Fitting a small helical binder to a cyclic nucleotide-binding domain

This site on a cyclic nucleotide-binding domain-containing protein from Chloroflexota poses a problem of mixed chemistry. Nonpolar helix faces and a proline-rich loop lie among charged side chains, so a binder must cover greasy surface while accommodating polar neighbors. All structures and outcomes here are computer predictions, unconfirmed by experiment.

Target sequence: MVTTERLKEAGIFQGISDKEMQMVRSSVVSVRQVPEGKVIFSENEESANLYVVDSGRVNLDIEAVPDTHLQVASLTHNAVFGWEALVPPYRYTTTARAVSNSTLIELDGAKMRRLCESHPDICARVMEHVVRIAADQLAATRQQMFMLLHSK

Starting binder sequence: MSLEELARKYIEAVRRIAENPGNITPAEKVLYQFLERLLRPLLETDDPKRRRALIRVIKAVMRVLAQFSPEMAELYEEFLEFLREERRQ

Modelled complex:
Amino acid sequence: MVTTERLKEAGIFQGISDKEMQMVRSSVVSVRQVPEGKVIFSENEESANLYVVDSGRVNLDIEAVPDTHLQVASLTHNAVFGWEALVPPYRYTTTARAVSNSTLIELDGAKMRRLCESHPDICARVMEHVVRIAADQLAATRQQMFMLLHSK
Amino acid sequence: MSLEELARKYIEAVRRIAENPGNITPAEKVLYQFLERLLRPLLETDDPKRRRALIRVIKAVMRVLAQFSPEMAELYEEFLEFLREERRQ
């Protein structure tokens, strides 16, 4: 069972009260065990869920050019990925793969979006953190592409 | 300049930038599309709480895009100046 205290440890929920976190906890779909090598979602797939890494390691990759994959993040405990579930057009911008046996807290994107509609103050705080996560991935993506194009 | 005038200006700029071949990362495209969708309700909302929530997220998105677009950096500075003037009242 995932407690509100556990969820608050994920940085995306900083600044959200214990009362408000009860509404966020209702969006938890599962705590999933994912074996090493498993693809959690793929680039351009409809983004149904948001994830928190509870244990293990998840890599995020992009296919920058055909047959060339660039790692843009390697995520461990408390890291959040799948933020695209909260941001139109609701399609993942990376492929996520477990690179060790991992436990993931899975949150339903549709429920989170409904929470955003009904509680704009909660949504604004969550979205500030979502934007920071997206910014980190954007910066990493641009750095990796720069290195690819100029390593020859 | 009013918030509504700024929002219209920014929507036009975002569209132009997002349609530019130089926007090559998927995450960057998502943020431009998101920014436009945040700006449009500003033209129509009269709820102060919703307006403040929108402005908070718009500011965060513009700050990020400003790191990668000189035009967005200019617009972000303009937006910050607008927000400072409103707080002085």

Each trial changes the baseline, the best binder so far. Its second and third helices face the target.

Trial 1. In what direction, if any, do alanine 27 to lysine, glutamate 28 to phenylalanine and leucine 31 to tryptophan move predicted binding?

Result: Downward. In the baseline's second helix, Glu28 forms a salt bridge with target Arg142, while Ala27 and Leu31 only graze the target. Lost charge pairing or added bulk could be responsible, but the variant cannot be placed reliably.

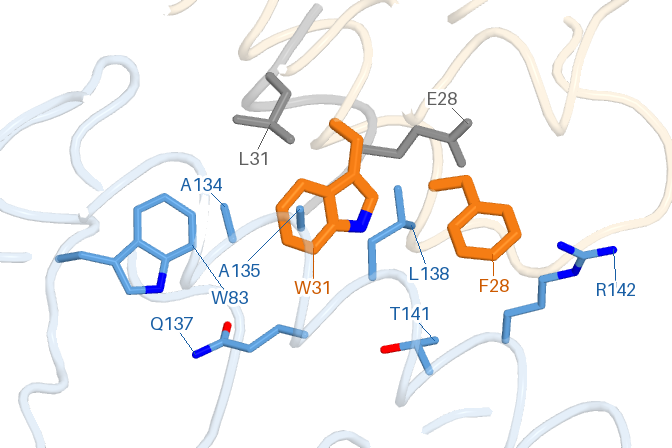
Leucine 31 to tryptophan and glutamate 28 to phenylalanine near target Leu138 and Arg142, with old side chains gray, new ones orange and target residues blue. Here and below, any dashes link polar atoms that lie close in one sampled model; the description keeps to bonds found in a majority of the models.

Trial 2. Do glutamate 28 to leucine, valine 30 to glutamine, arginine 56 to tyrosine and phenylalanine 68 to histidine make the modelled binder stickier?

Result: No, less sticky. The changes remove the partners of target Arg142 and Glu128, and put polar groups where Val30 meets target Trp83 and Phe68 meets target Leu138. The new arrangement is uncertain, and no single change can be blamed.

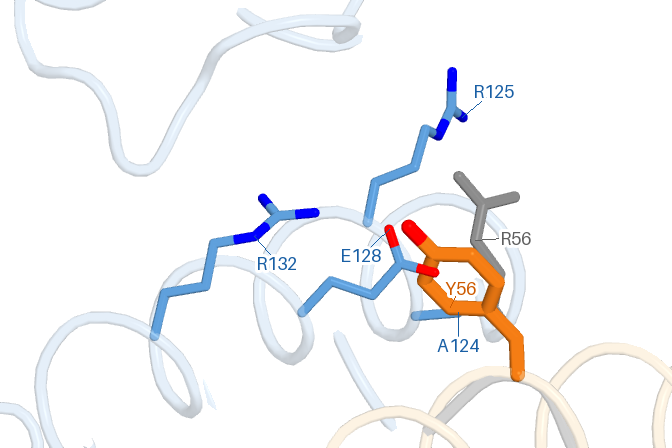
Arginine 56 to tyrosine near target Arg125 and Glu128, overlaid on the baseline's pose.

Trial 3. Do isoleucine 24 to valine, proline 26 to phenylalanine, alanine 53 to glycine and arginine 56 to tyrosine bring about stronger predicted binding?

Result: No, it weakens. Loop residue Ile24 has no lasting contact, but Pro26 rests on target Thr93, Ala53 on target Pro120, and Arg56 pairs with target Glu128. Losing that pair or loosening the third helix with glycine may hurt, though no dependable structure emerges.

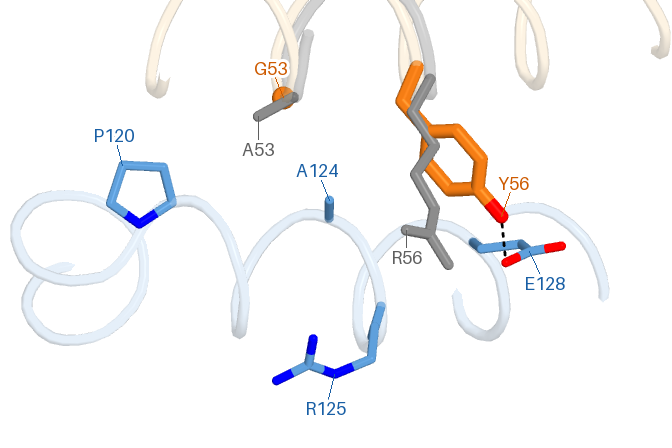
Arginine 56 to tyrosine and alanine 53 to glycine near target Glu128 and Pro120.

Trial 4. Is it correct to say that the phenylalanine 68 to tyrosine variant is predicted to outperform the baseline?

Result: Correct, and Tyr68 is carried forward. This third-helix ring still lies against target Leu138 and Arg142 but leaves Ala139, while binder Ala27 replaces Thr25 against Leu138. A hydroxyl may suit the polar edge of this patch, although no new hydrogen bond explains the gain.

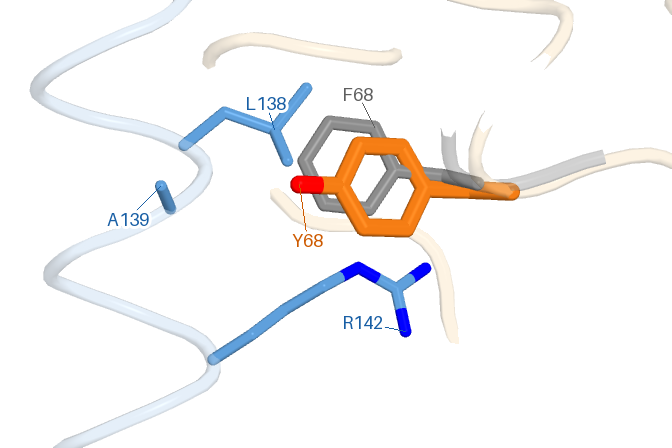
Phenylalanine 68 to tyrosine beside target Leu138, Ala139 and Arg142.

Trial 5. Do glutamate 28 to tyrosine, arginine 37 to leucine, arginine 50 to tyrosine and arginine 56 to glycine improve predicted binding?

Result: No, they make it far worse. The salt bridges to target Arg142 and Glu128 both lose their binder partners. Arg37, against target Pro88, and Arg50, brushing target Glu117, also go. Stripping these charges is a plausible cause, but the variant's position is unresolved.

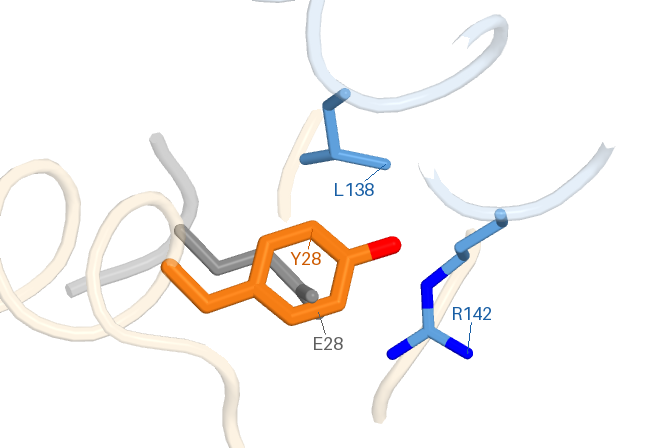
Glutamate 28 to tyrosine near target Leu138 and Arg142, overlaid on the baseline's pose.

Trial 6. Which way, if any, do leucine 31 to isoleucine, arginine 50 to phenylalanine, arginine 56 to glutamine and valine 57 to threonine move predicted binding?

Result: Sharply downward. In the baseline, Leu31 covers target Ala134, and Val57 covers target Ala124 and Met127. Threonine brings a hydroxyl to that nonpolar spot, and glutamine cannot supply Arg56's charge to target Glu128. Both are only suspects, since the complex is not modelled reliably.

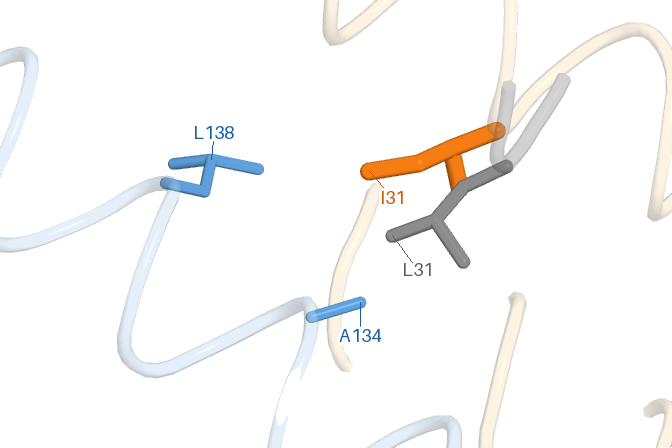
Leucine 31 to isoleucine near target Ala134 and Leu138, overlaid on the baseline's pose.

Trial 7. Does valine 64 to glycine make the modelled binder stickier?

Result: No, less sticky. Val64, in the third helix, sits against target Ala135, which glycine hardly reaches. Binder Ala60 gains contact with target Glu128, while binder Gln33 loses target Pro89. Glycine probably leaves a gap and makes the helix less stable.

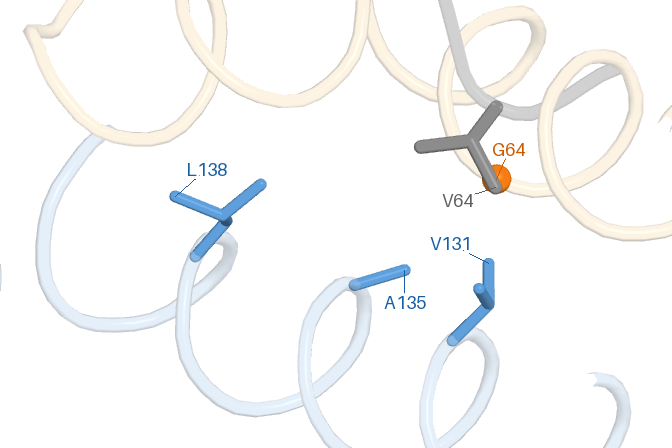
Valine 64 to glycine opposite target Val131, Ala135 and Leu138.

Trial 8. Does glutamine 33 to histidine bring about stronger predicted binding?

Result: Yes, stronger, and His33 joins the baseline. From the second helix, glutamine reaches target Pro89, whereas histidine also contacts Pro88. Its flat ring likely makes a better cover for the proline rings.

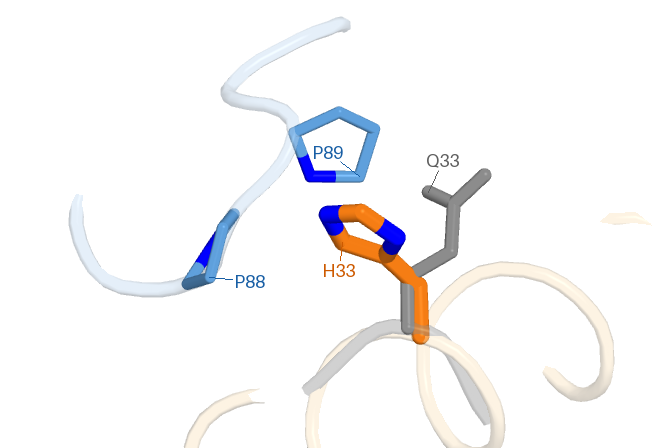
Glutamine 33 to histidine beside target Pro88 and Pro89.

Trial 9. Is a variant with alanine 27 to glutamine, valine 30 to alanine and phenylalanine 34 to leucine predicted to outperform the baseline?

Result: Yes, by a wide margin, and all three are kept. Ala27 lies against only target Leu138. Gln27 also reaches the target's Trp83, Thr93 and Gln137, and hydrogen bonds to Thr93 and Thr141. Ala30 retains only target Trp83, while Leu34 keeps target Val87 and Met127 but releases Pro88. Elsewhere, binder Thr25 gains contact with target Arg142, and binder Asn23 loses a backbone hydrogen bond to it. Smaller neighbors may let the glutamine settle in, but the contributions cannot be separated.

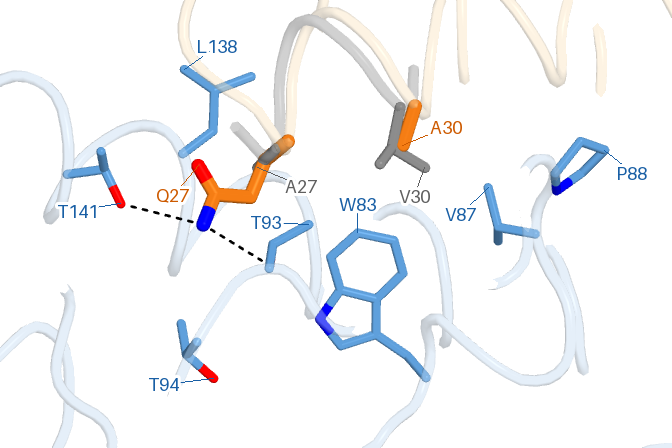
Alanine 27 to glutamine and valine 30 to alanine near target Trp83, Thr93 and Thr141.

Trial 10. Does arginine 37 to glutamate improve predicted binding?

Result: No, it is roughly neutral, so the baseline stands. Either side chain leans on target Pro88 from the second helix. Charge seems unimportant here, perhaps because the contact uses the carbon stem that both share.

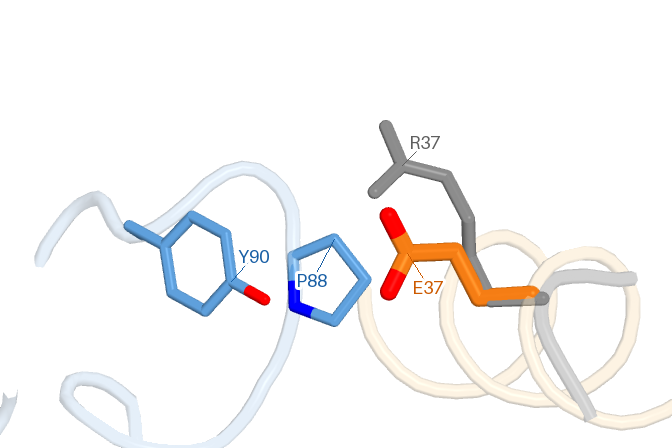
Arginine 37 to glutamate near target Pro88 and Tyr90.

Trial 11. In what direction, if any, do threonine 25 to valine, arginine 37 to glutamate, proline 41 to lysine and leucine 54 to tyrosine move predicted binding?

Result: Upward, and all four are carried forward. Loop residue Val25 adds target Leu138 to threonine's contacts with Thr141 and Arg142. Lys41 forms a salt bridge with target Glu117, where proline had no steady contact, and binder Arg50 now hydrogen bonds to that glutamate's backbone. Glu37 stays on target Pro88, and position 54 remains off the interface. The new polar links may help, but are not tested separately.

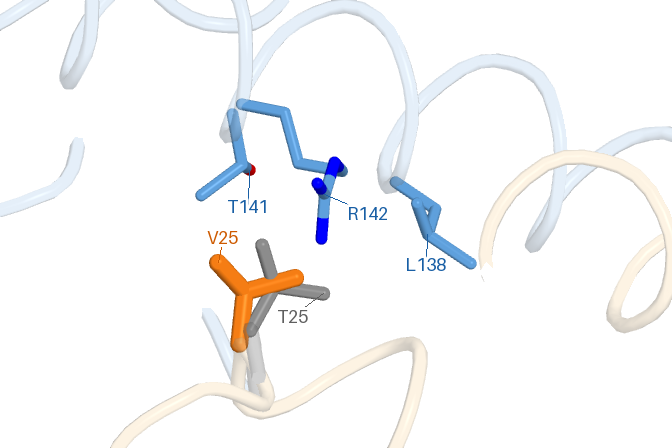
Threonine 25 to valine beside target Leu138, Thr141 and Arg142.

Trial 12. Does alanine 30 to serine make the modelled binder stickier?

Result: No, about equally sticky, so Ala30 stays. Both small side chains touch target Trp83, and the hydroxyl finds no hydrogen-bond partner on the target.

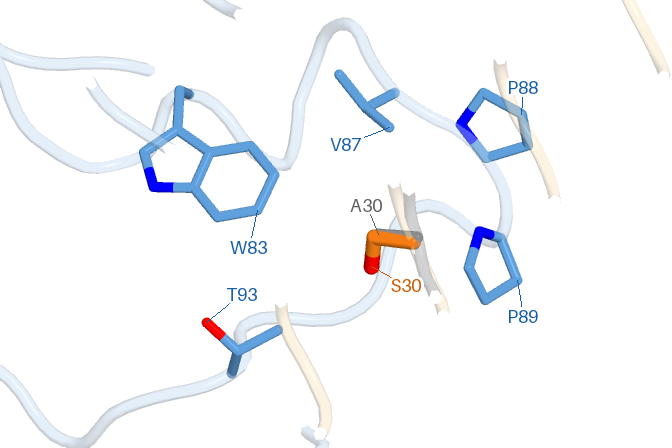
Alanine 30 to serine near target Trp83 and Val87.

Trial 13. Does tyrosine 68 to tryptophan bring about stronger predicted binding?

Result: No, it roughly matches the baseline, and Tyr68 remains. Tryptophan keeps target Leu138 and Arg142 and adds Ala139. Phenylalanine also touches Ala139, so that contact seems to matter less than having a polar group on the ring.

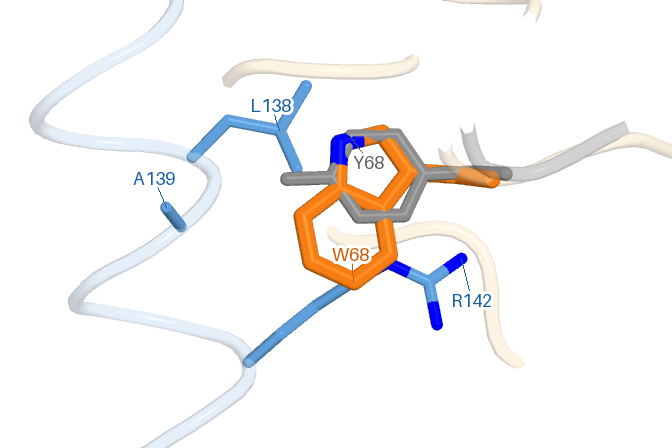
Tyrosine 68 to tryptophan beside target Leu138, Ala139 and Arg142.

Trial 14. Is the valine 25 to alanine variant predicted to outperform the baseline?

Result: No, it is on par, and Val25 stays. Alanine only skims target Leu138 and Thr141 and loses Arg142. Valine's fuller contact apparently adds little, suggesting that the gain in trial 11 owes more to other changes.

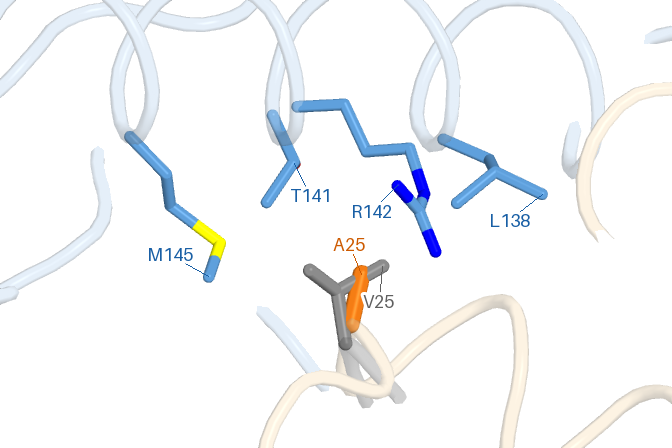
Valine 25 to alanine near target Leu138, Thr141 and Arg142.

Trial 15. Does glutamate 44 to alanine improve predicted binding?

Result: No, it is roughly neutral and is not kept. Neither side chain at this second-helix position makes lasting contact with the target, which probably explains the indifference.

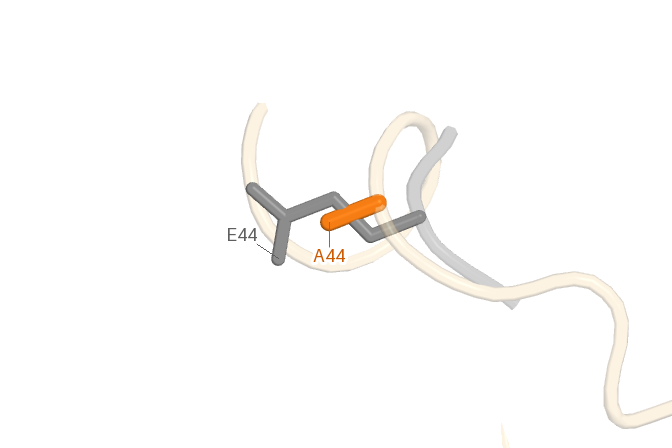
Glutamate 44 to alanine, with no target residue close enough to draw.

The best design is the one from trial 11, with a confidently modelled interface and far better predicted binding than the start.

Final binder sequence: MSLEELARKYIEAVRRIAENPGNIVPQEKALYHLLEELLRKLLETDDPKRRRAYIRVIKAVMRVLAQYSPEMAELYEEFLEFLREERRQ

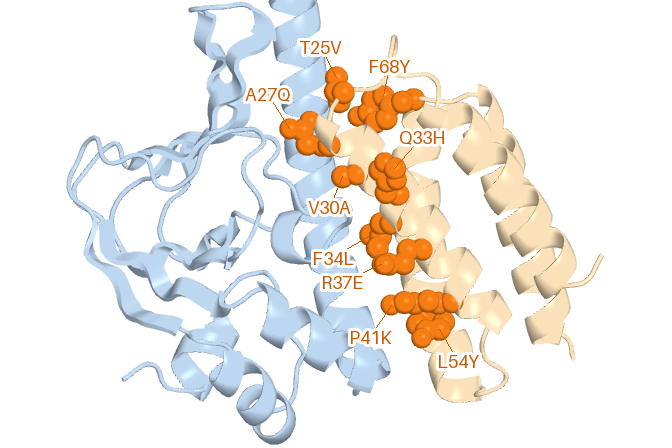
The final complex, with the target pale blue, the binder pale orange and side chains that differ from the start as orange spheres.

The predictions favor nonpolar cover for the target's helices, supplied by binder Leu31, Leu34, Val57, Val61 and Val64. They favor rings with a polar group at position 33, against target Pro88 and Pro89, and at position 68, against target Leu138 and Arg142. Gln27, hydrogen bonding to target Thr93 and Thr141, belongs to the largest gain, together with a small residue at 30 and leucine at 34.

Around that core, the favored design matches charges, pairing binder Glu28, Lys41 and Arg56 with target Arg142, Glu117 and Glu128, respectively. Positions 25, 37 and 44 tolerate the alternatives tried. The predictions argue against glycine at 64 and against removing the charge at 28 or 56, although those charges are only ever removed alongside other changes.